Engineer: The target is a transcriptional activator from the Terrabacteria group: MDFKKQSIGDIKVIGVYRHFKSRGHAQSNIPDFWEDVHNMKLDQRLLEKSNHIFHGLLGICIPQEDSTMNYAIAVTSDDKPHDGLETFNIDAGNYMVVEALGPVPQSVQQTMKQVHSKLMNNSEIHFKNGPFFEVYSEGNMQSKDYVTEIWLPVD

The starting design is an 80-residue minibinder: SDEALRSALDFAVKTGWFEWFMDEAIEYFKGKESTLRALLEMLEVLYEESKAKEAKGKSGDPELTEEIRRFIEELRRRLQ

Co-folded model of the target and the binder:
């Protein structure tokens, strides 16, 4: 598993949010949120609003100071809030990008486990506090060849 | 190193992967007493921080606090 460092400027997104009472609860329940969004066709409607700074949908984990987590399913867009959709700003800075290969969500979960294992052994990588996100390109998310990007803020 | 371990622990807490991370770390550092003692000290600090959040009148994470306590006890047993 290789990390790739990338820098970005501030990027605006618009999406739908769900609040989770704890960070552990969020990790267990985010897949259900994605299913709800897919069943409502909201993912297709969001993609129509994308400005394609990132191609596809973003899943954004937004840890809160009170041990809760907000999660957003969003696209990059300059739109103002409308129709129950809210905006968020992905902060400018350095990110470590990791590719998760295979069917979602198992590939993402396995890749995050590998990231944690690598961090235990490597003091060169220092992840910052703050939001982190995944990028889901259009395509068959159940394919063995499907690639998800995981974006982790770093110094 | 202890710096890497502290960073990885903080990341696991922030991302909601704490229980999985602790199981992995304890197995990975099996037999490495000084590293496990450092981890224990980090958990003791984390425990007090987690309890302090509960006392502030905001939503705490009682499940996380209990998981931290459980792993502190497990590490103390292993390090006797």

Where does it sit?

Analyst: Mainly along the target helix bearing M112, H116, L119 and M120. The binder's first helix sets F11 among M112, H116, L119, F127 and L152, while its second lays W17, W20, F21, Y28 and F29 along the site. All structures and binding outcomes here are computational estimates, and none has been measured.

Engineer: What happens with A8->I, Y28->F and D61->A?

Analyst: This mutant scores below the start. Phenylalanine lacks the hydroxyl of binder Y28, which hydrogen-bonds to target N121, and isoleucine adds bulk beside target L119 and M120. The mutant cannot be placed reliably, so the cause stays open.

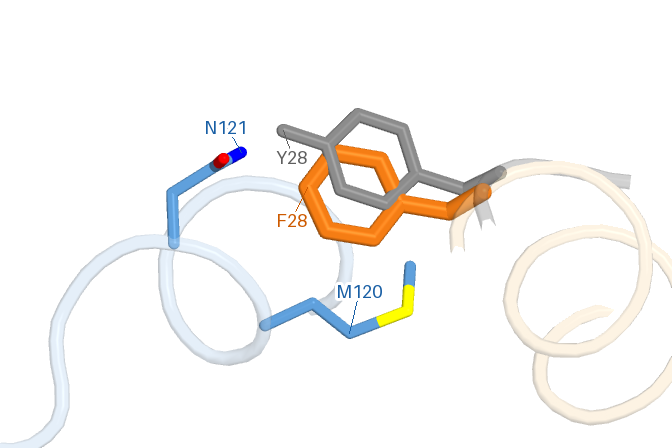
Y28->F near target M120 and N121, with the old side chain gray, the new one orange and target residues blue. Here and below, any dashes link polar atoms that lie close in one sampled model; some don't hold up in repeat predictions, and the text doesn't count them.

Engineer: And K14->R with Y28->V?

Analyst: It scores far above the start and becomes the best design so far. Arginine keeps lysine's hydrogen bond to target N129 and adds one to the backbone of F127 in the same loop. Valine trades target N121 for nonpolar contact with M120. Either mutation could account for the gain.

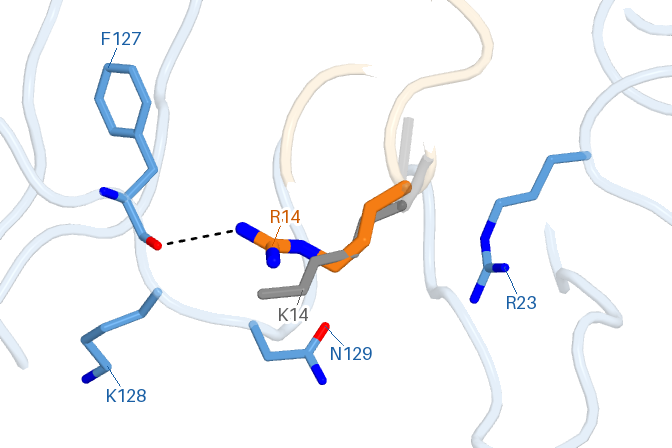
K14->R beside target F127, K128 and N129.

Engineer: What about A25->M and E63->N?

Analyst: That scores far below the best design so far. Binder A25 rests against target M120, while binder E63 has no lasting contact. Methionine may not fit there, though no dependable structure confirms it.

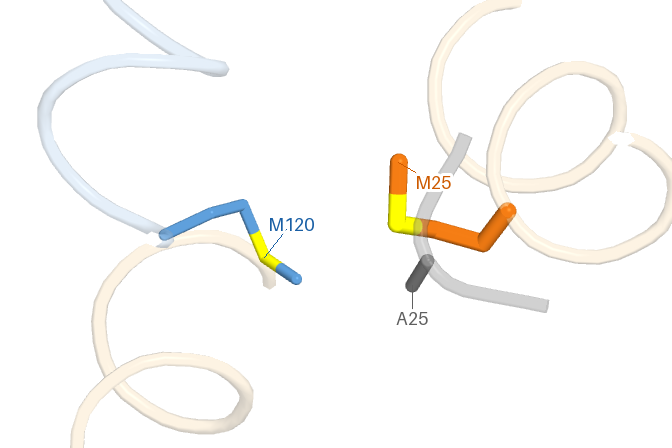
A25->M beside target M120.

Engineer: How do E24->M, A25->I and K53->Y fare?

Analyst: They score far below, and the binder's placement becomes uncertain. Beforehand, binder E24 and A25 meet target M120, and K53 hydrogen-bonds to target S67. Crowding at position 25 is again plausible, but unproven.

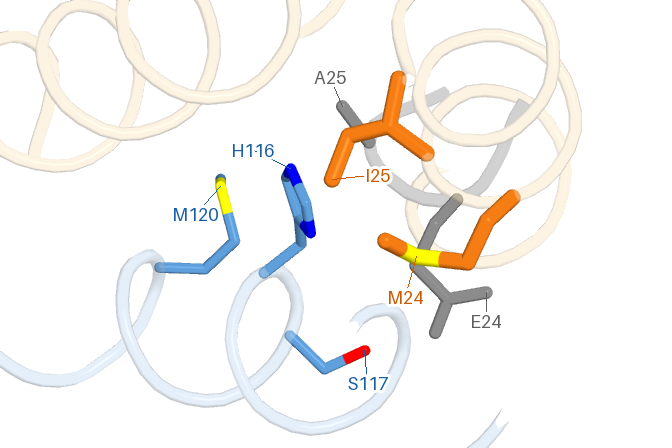
E24->M and A25->I near target H116, S117 and M120.

Engineer: And S7->N, D10->K and W17->Y?

Analyst: This mutant scores above the best design so far, and its mutations all carry forward. Binder position 7 goes from grazing target H126 to hydrogen-bonding with the I125 backbone, while position 10 stays uninvolved. Tyrosine gives up target Q109 but keeps M112, K113 and H116. Binder T15 now reaches M112 and H116, perhaps because the smaller ring leaves room.

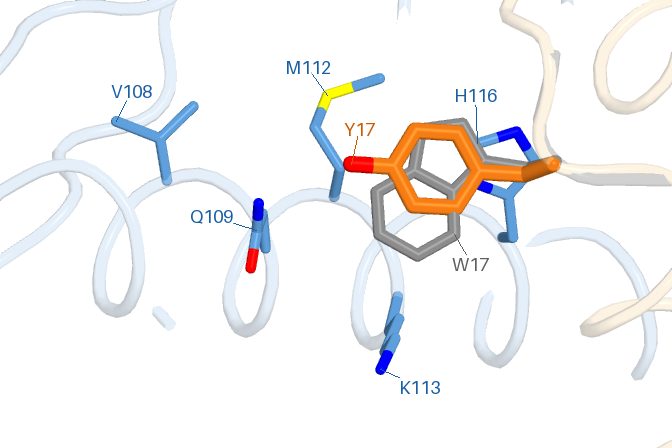
W17->Y among target Q109, M112, K113 and H116.

Engineer: What do R14->H, Y17->F and V28->R do?

Analyst: The result is about level, so they are not kept. Histidine replaces arginine's hydrogen bonds with one to the target's G130 backbone. Phenylalanine keeps tyrosine's partners and adds target Q27, and R28 bonds to target S117 while still touching M120. Binder F11 loses target M112, so gains and losses may cancel.

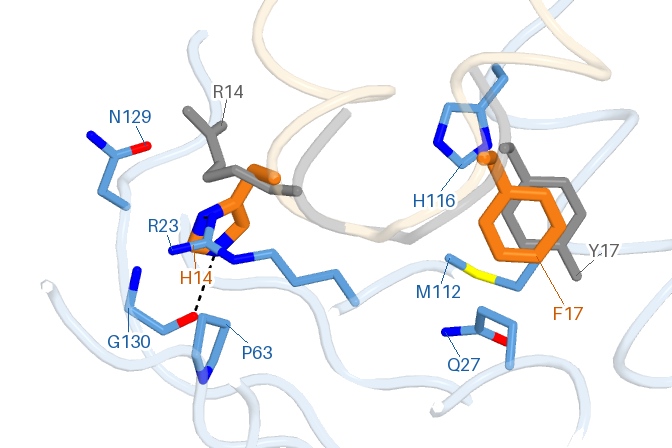
R14->H and Y17->F with target Q27, M112, H116, N129 and G130.

Engineer: How about F11->L, F21->Y and E24->M?

Analyst: Together they score far below the best design so far. Leucine retains target H116 and F127 but loses M112, V115, L119 and L152. The other two positions still meet target M120, so the likeliest cause is that leucine underfills phenylalanine's hydrophobic pocket.

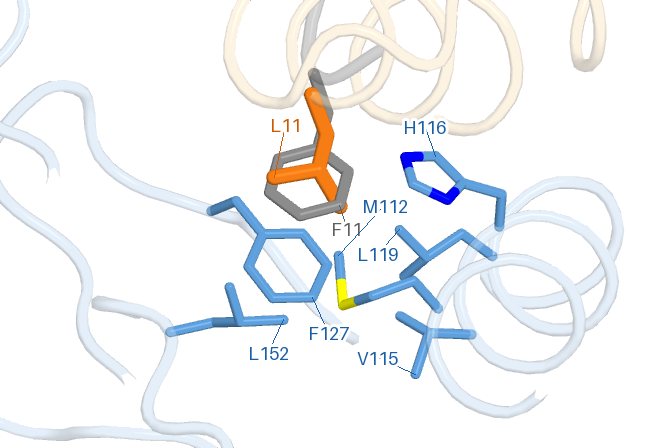
F11->L among target M112, V115, H116, L119, F127 and L152.

Engineer: And E33->P with K53->M?

Analyst: It scores about the same, and neither is adopted. Binder position 33 stays off the interface. Methionine lies against target D66, where lysine only brushes E65 and S67, with no evident benefit.

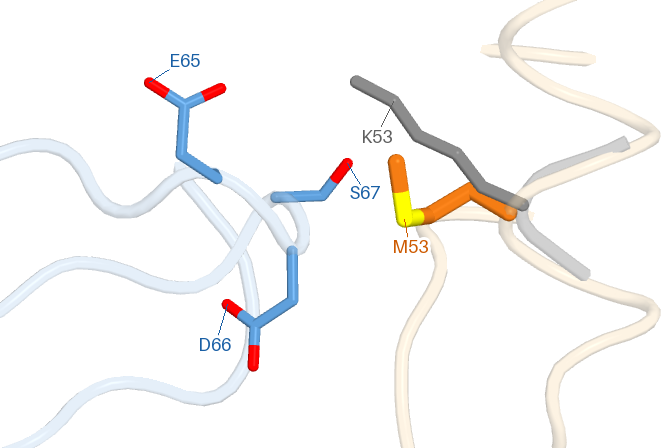
K53->M beside target E65, D66 and S67.

Engineer: What comes of N7->S, A8->M and W20->E?

Analyst: A score far below the best design so far. Serine shifts the backbone hydrogen bond from target I125 to F127, and methionine reaches M120 as well as L119. Glutamate, however, loses tryptophan's contacts with target K113 and H116, and removing that broad aromatic cover probably matters most.

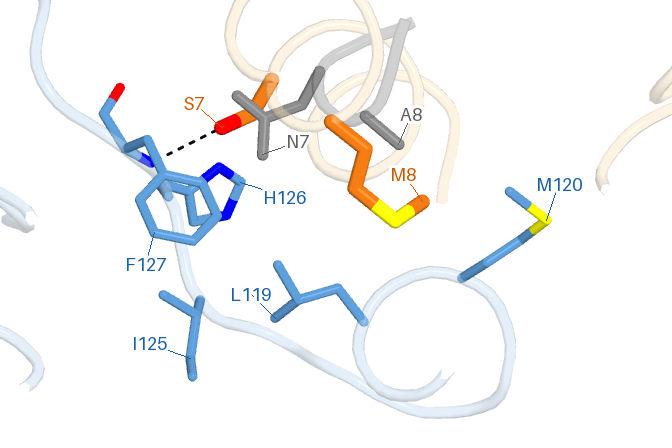
N7->S and A8->M near target L119, M120, I125 and F127.

Engineer: And R14->H, F21->R and A25->V?

Analyst: This mutant scores far below, with no trustworthy arrangement. H14 appears in an earlier level-scoring mutant, so suspicion falls on binder positions 21 and 25. Both face target M120, whose nonpolar side chain would now meet a charge and extra bulk.

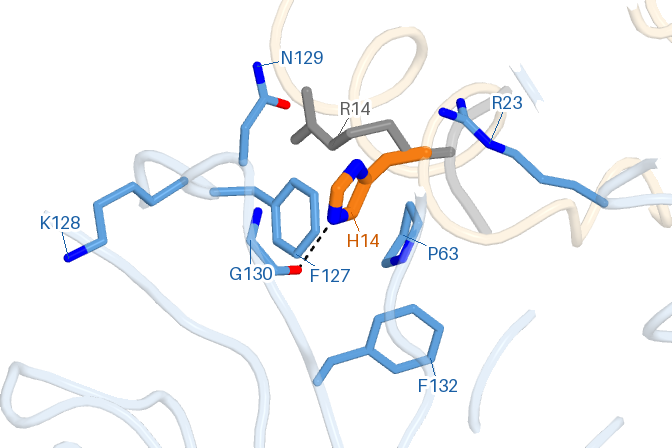
R14->H near target F127, N129, G130 and F132.

Engineer: What about D2->A, R14->E and V28->Y?

Analyst: They score below the best design so far. Binder position 2 has no stable partner either way. Glutamate still touches target N129 but loses arginine's hydrogen bonds, and tyrosine swaps target M120 for N121. Either loss could contribute.

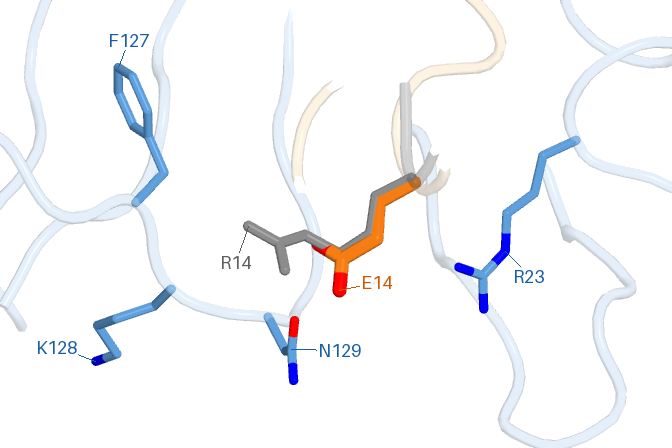
R14->E beside target F127, K128 and N129.

Engineer: And R6->K with K53->M?

Analyst: Roughly a tie, leaving the best design so far unchanged. Neither residue at binder position 6 engages the target, and methionine again exchanges faint contacts with target E65 and S67 for D66.

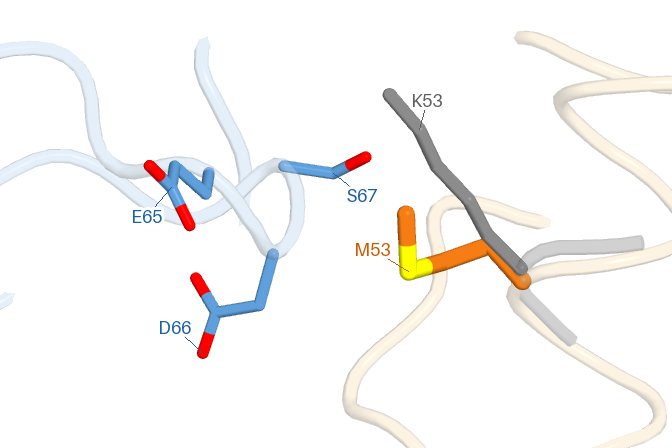
K53->M with target E65, D66 and S67.

Engineer: How do A4->E and Y17->R fare?

Analyst: The pair scores far below. Binder A4 only skims target S123, whereas Y17 covers M112, K113 and H116. Arginine would remove the ring and put positive charge near K113, a possible cause, though the mutant's geometry is unresolved.

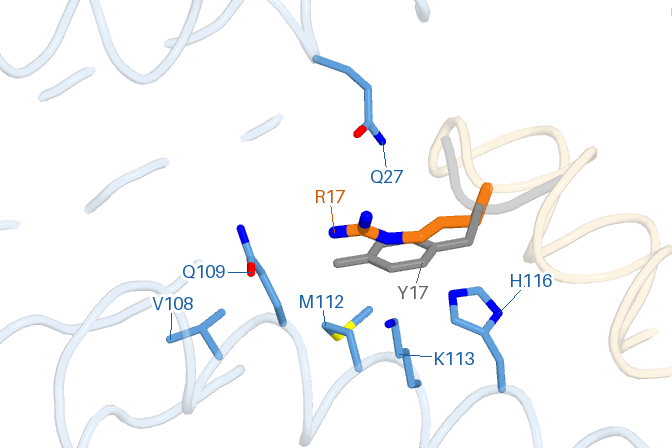
Y17->R near target M112, K113 and H116.

Engineer: What about A12->V and R14->K?

Analyst: That scores far below the best design so far. Valine presses on target H116, which alanine hardly reaches, and binder W20 loses its contact there. Lysine keeps the hydrogen bond to target N129 but not to the F127 backbone. Crowding, the missing bond or both may be responsible.

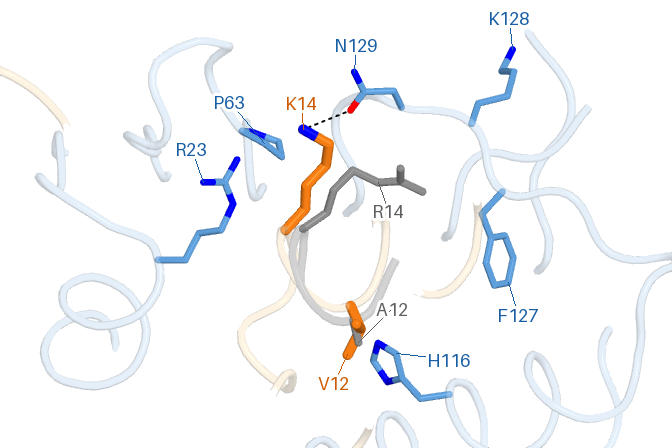
R14->K and A12->V with target H116, F127 and N129.

Engineer: And S1->N, A8->L and F11->I?

Analyst: They score far below, without a credible placement. Binder S1 has no steady partner, but A8 meets target L119 and F11 fills the neighboring pocket. Shorter, branched isoleucine probably replaces the ring poorly, though L8 may contribute.

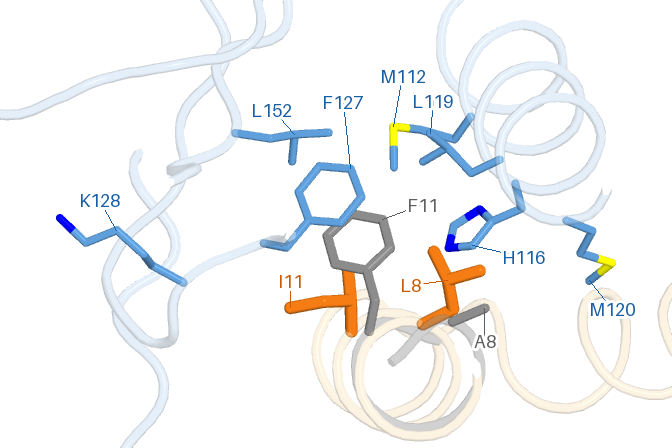
F11->I and A8->L among target M112, L119, M120, F127 and L152.

Engineer: What do R14->V, F21->H and E24->R give?

Analyst: A mutant scoring far below the best design so far. Valine's side chain cannot supply arginine's hydrogen bonds, and histidine makes the surroundings of target M120 more polar, while R24 reverses a charge there. These are only inferences, since its position on the target is unclear.

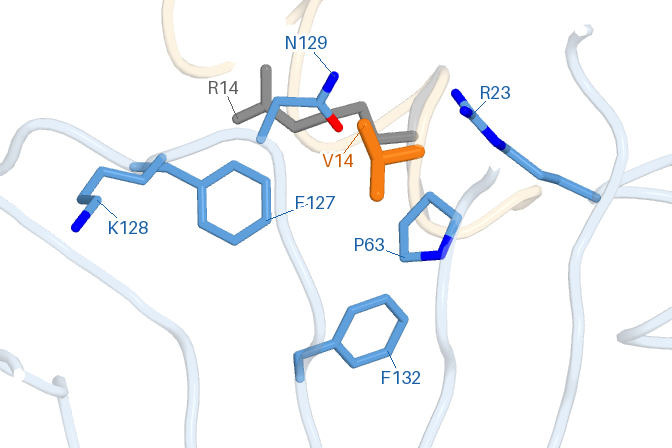
R14->V near target P63, F127, K128 and N129.

Engineer: And E27->K, M42->L and K53->M?

Analyst: This one scores above the best design so far and replaces it. Binder positions 27 and 42 make no sustained target contact before or after. M53 again settles against target D66 in place of E65 and S67, as it does in two level-scoring mutants, so the contacts don't explain the gain.

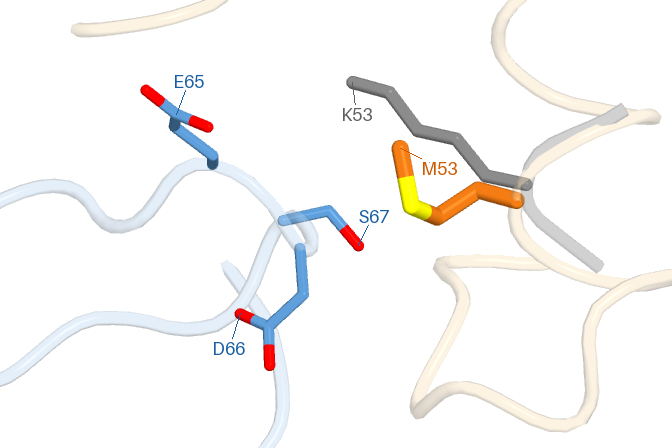
K53->M next to target E65, D66 and S67.

Engineer: How about F11->Y and A12->L?

Analyst: It scores far below that design and yields no reliable complex. Tyrosine would bring a hydroxyl into the largely nonpolar pocket around binder F11, and leucine may crowd target H116, which A12 just grazes. Their effects cannot be separated.

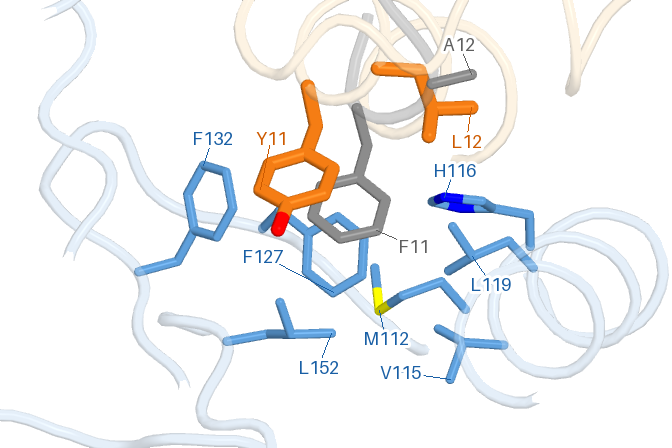
F11->Y and A12->L among target M112, H116, L119, F127 and L152.

Engineer: Which design is best overall?

Analyst: The one carrying S7->N, D10->K, K14->R, W17->Y, E27->K, Y28->V, M42->L and K53->M. It scores far above the start, with a confidently predicted interface: SDEALRNALKFAVRTGYFEWFMDEAIKVFKGKESTLRALLELLEVLYEESKAMEAKGKSGDPELTEEIRRFIEELRRRLQ

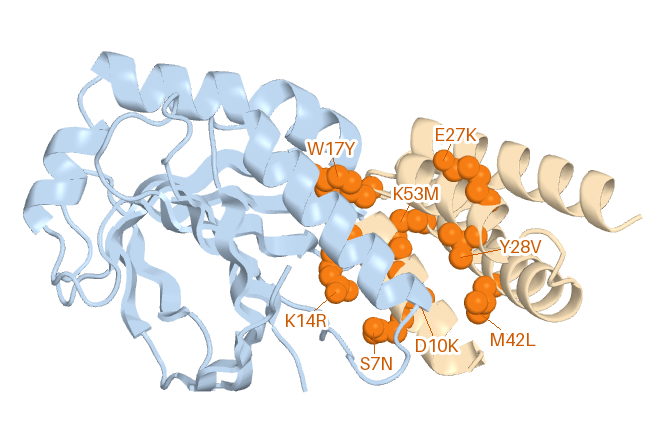
The final complex, with the target pale blue, the binder pale orange and side chains that differ from the start as orange spheres.

Engineer: So what does this target want from a binder?

Analyst: The predictions favor a hydrophobic center with hydrogen bonds at its edge, although every mutant combines changes, so single-position preferences are inferred. On the binder, they favor phenylalanine at 11 for the pocket formed by target M112, H116, L119, F127 and L152, and aromatic rings at 17 and 20 over K113 and H116. Binder F21, E24, A25, V28 and F29 surround target M120. At 14 they favor arginine, which bonds to both target N129 and the nearby backbone, at K128 in the final design. Histidine at 14 and arginine at 28 are tolerated in one combination.

They disfavor replacing F11, even with leucine or tyrosine, putting charges in place of the rings at 17, 20 or 21, and losing the backbone bond from 14. Every mutant that enlarges binder A8, A12 or A25 also scores lower, so those positions appear best kept small.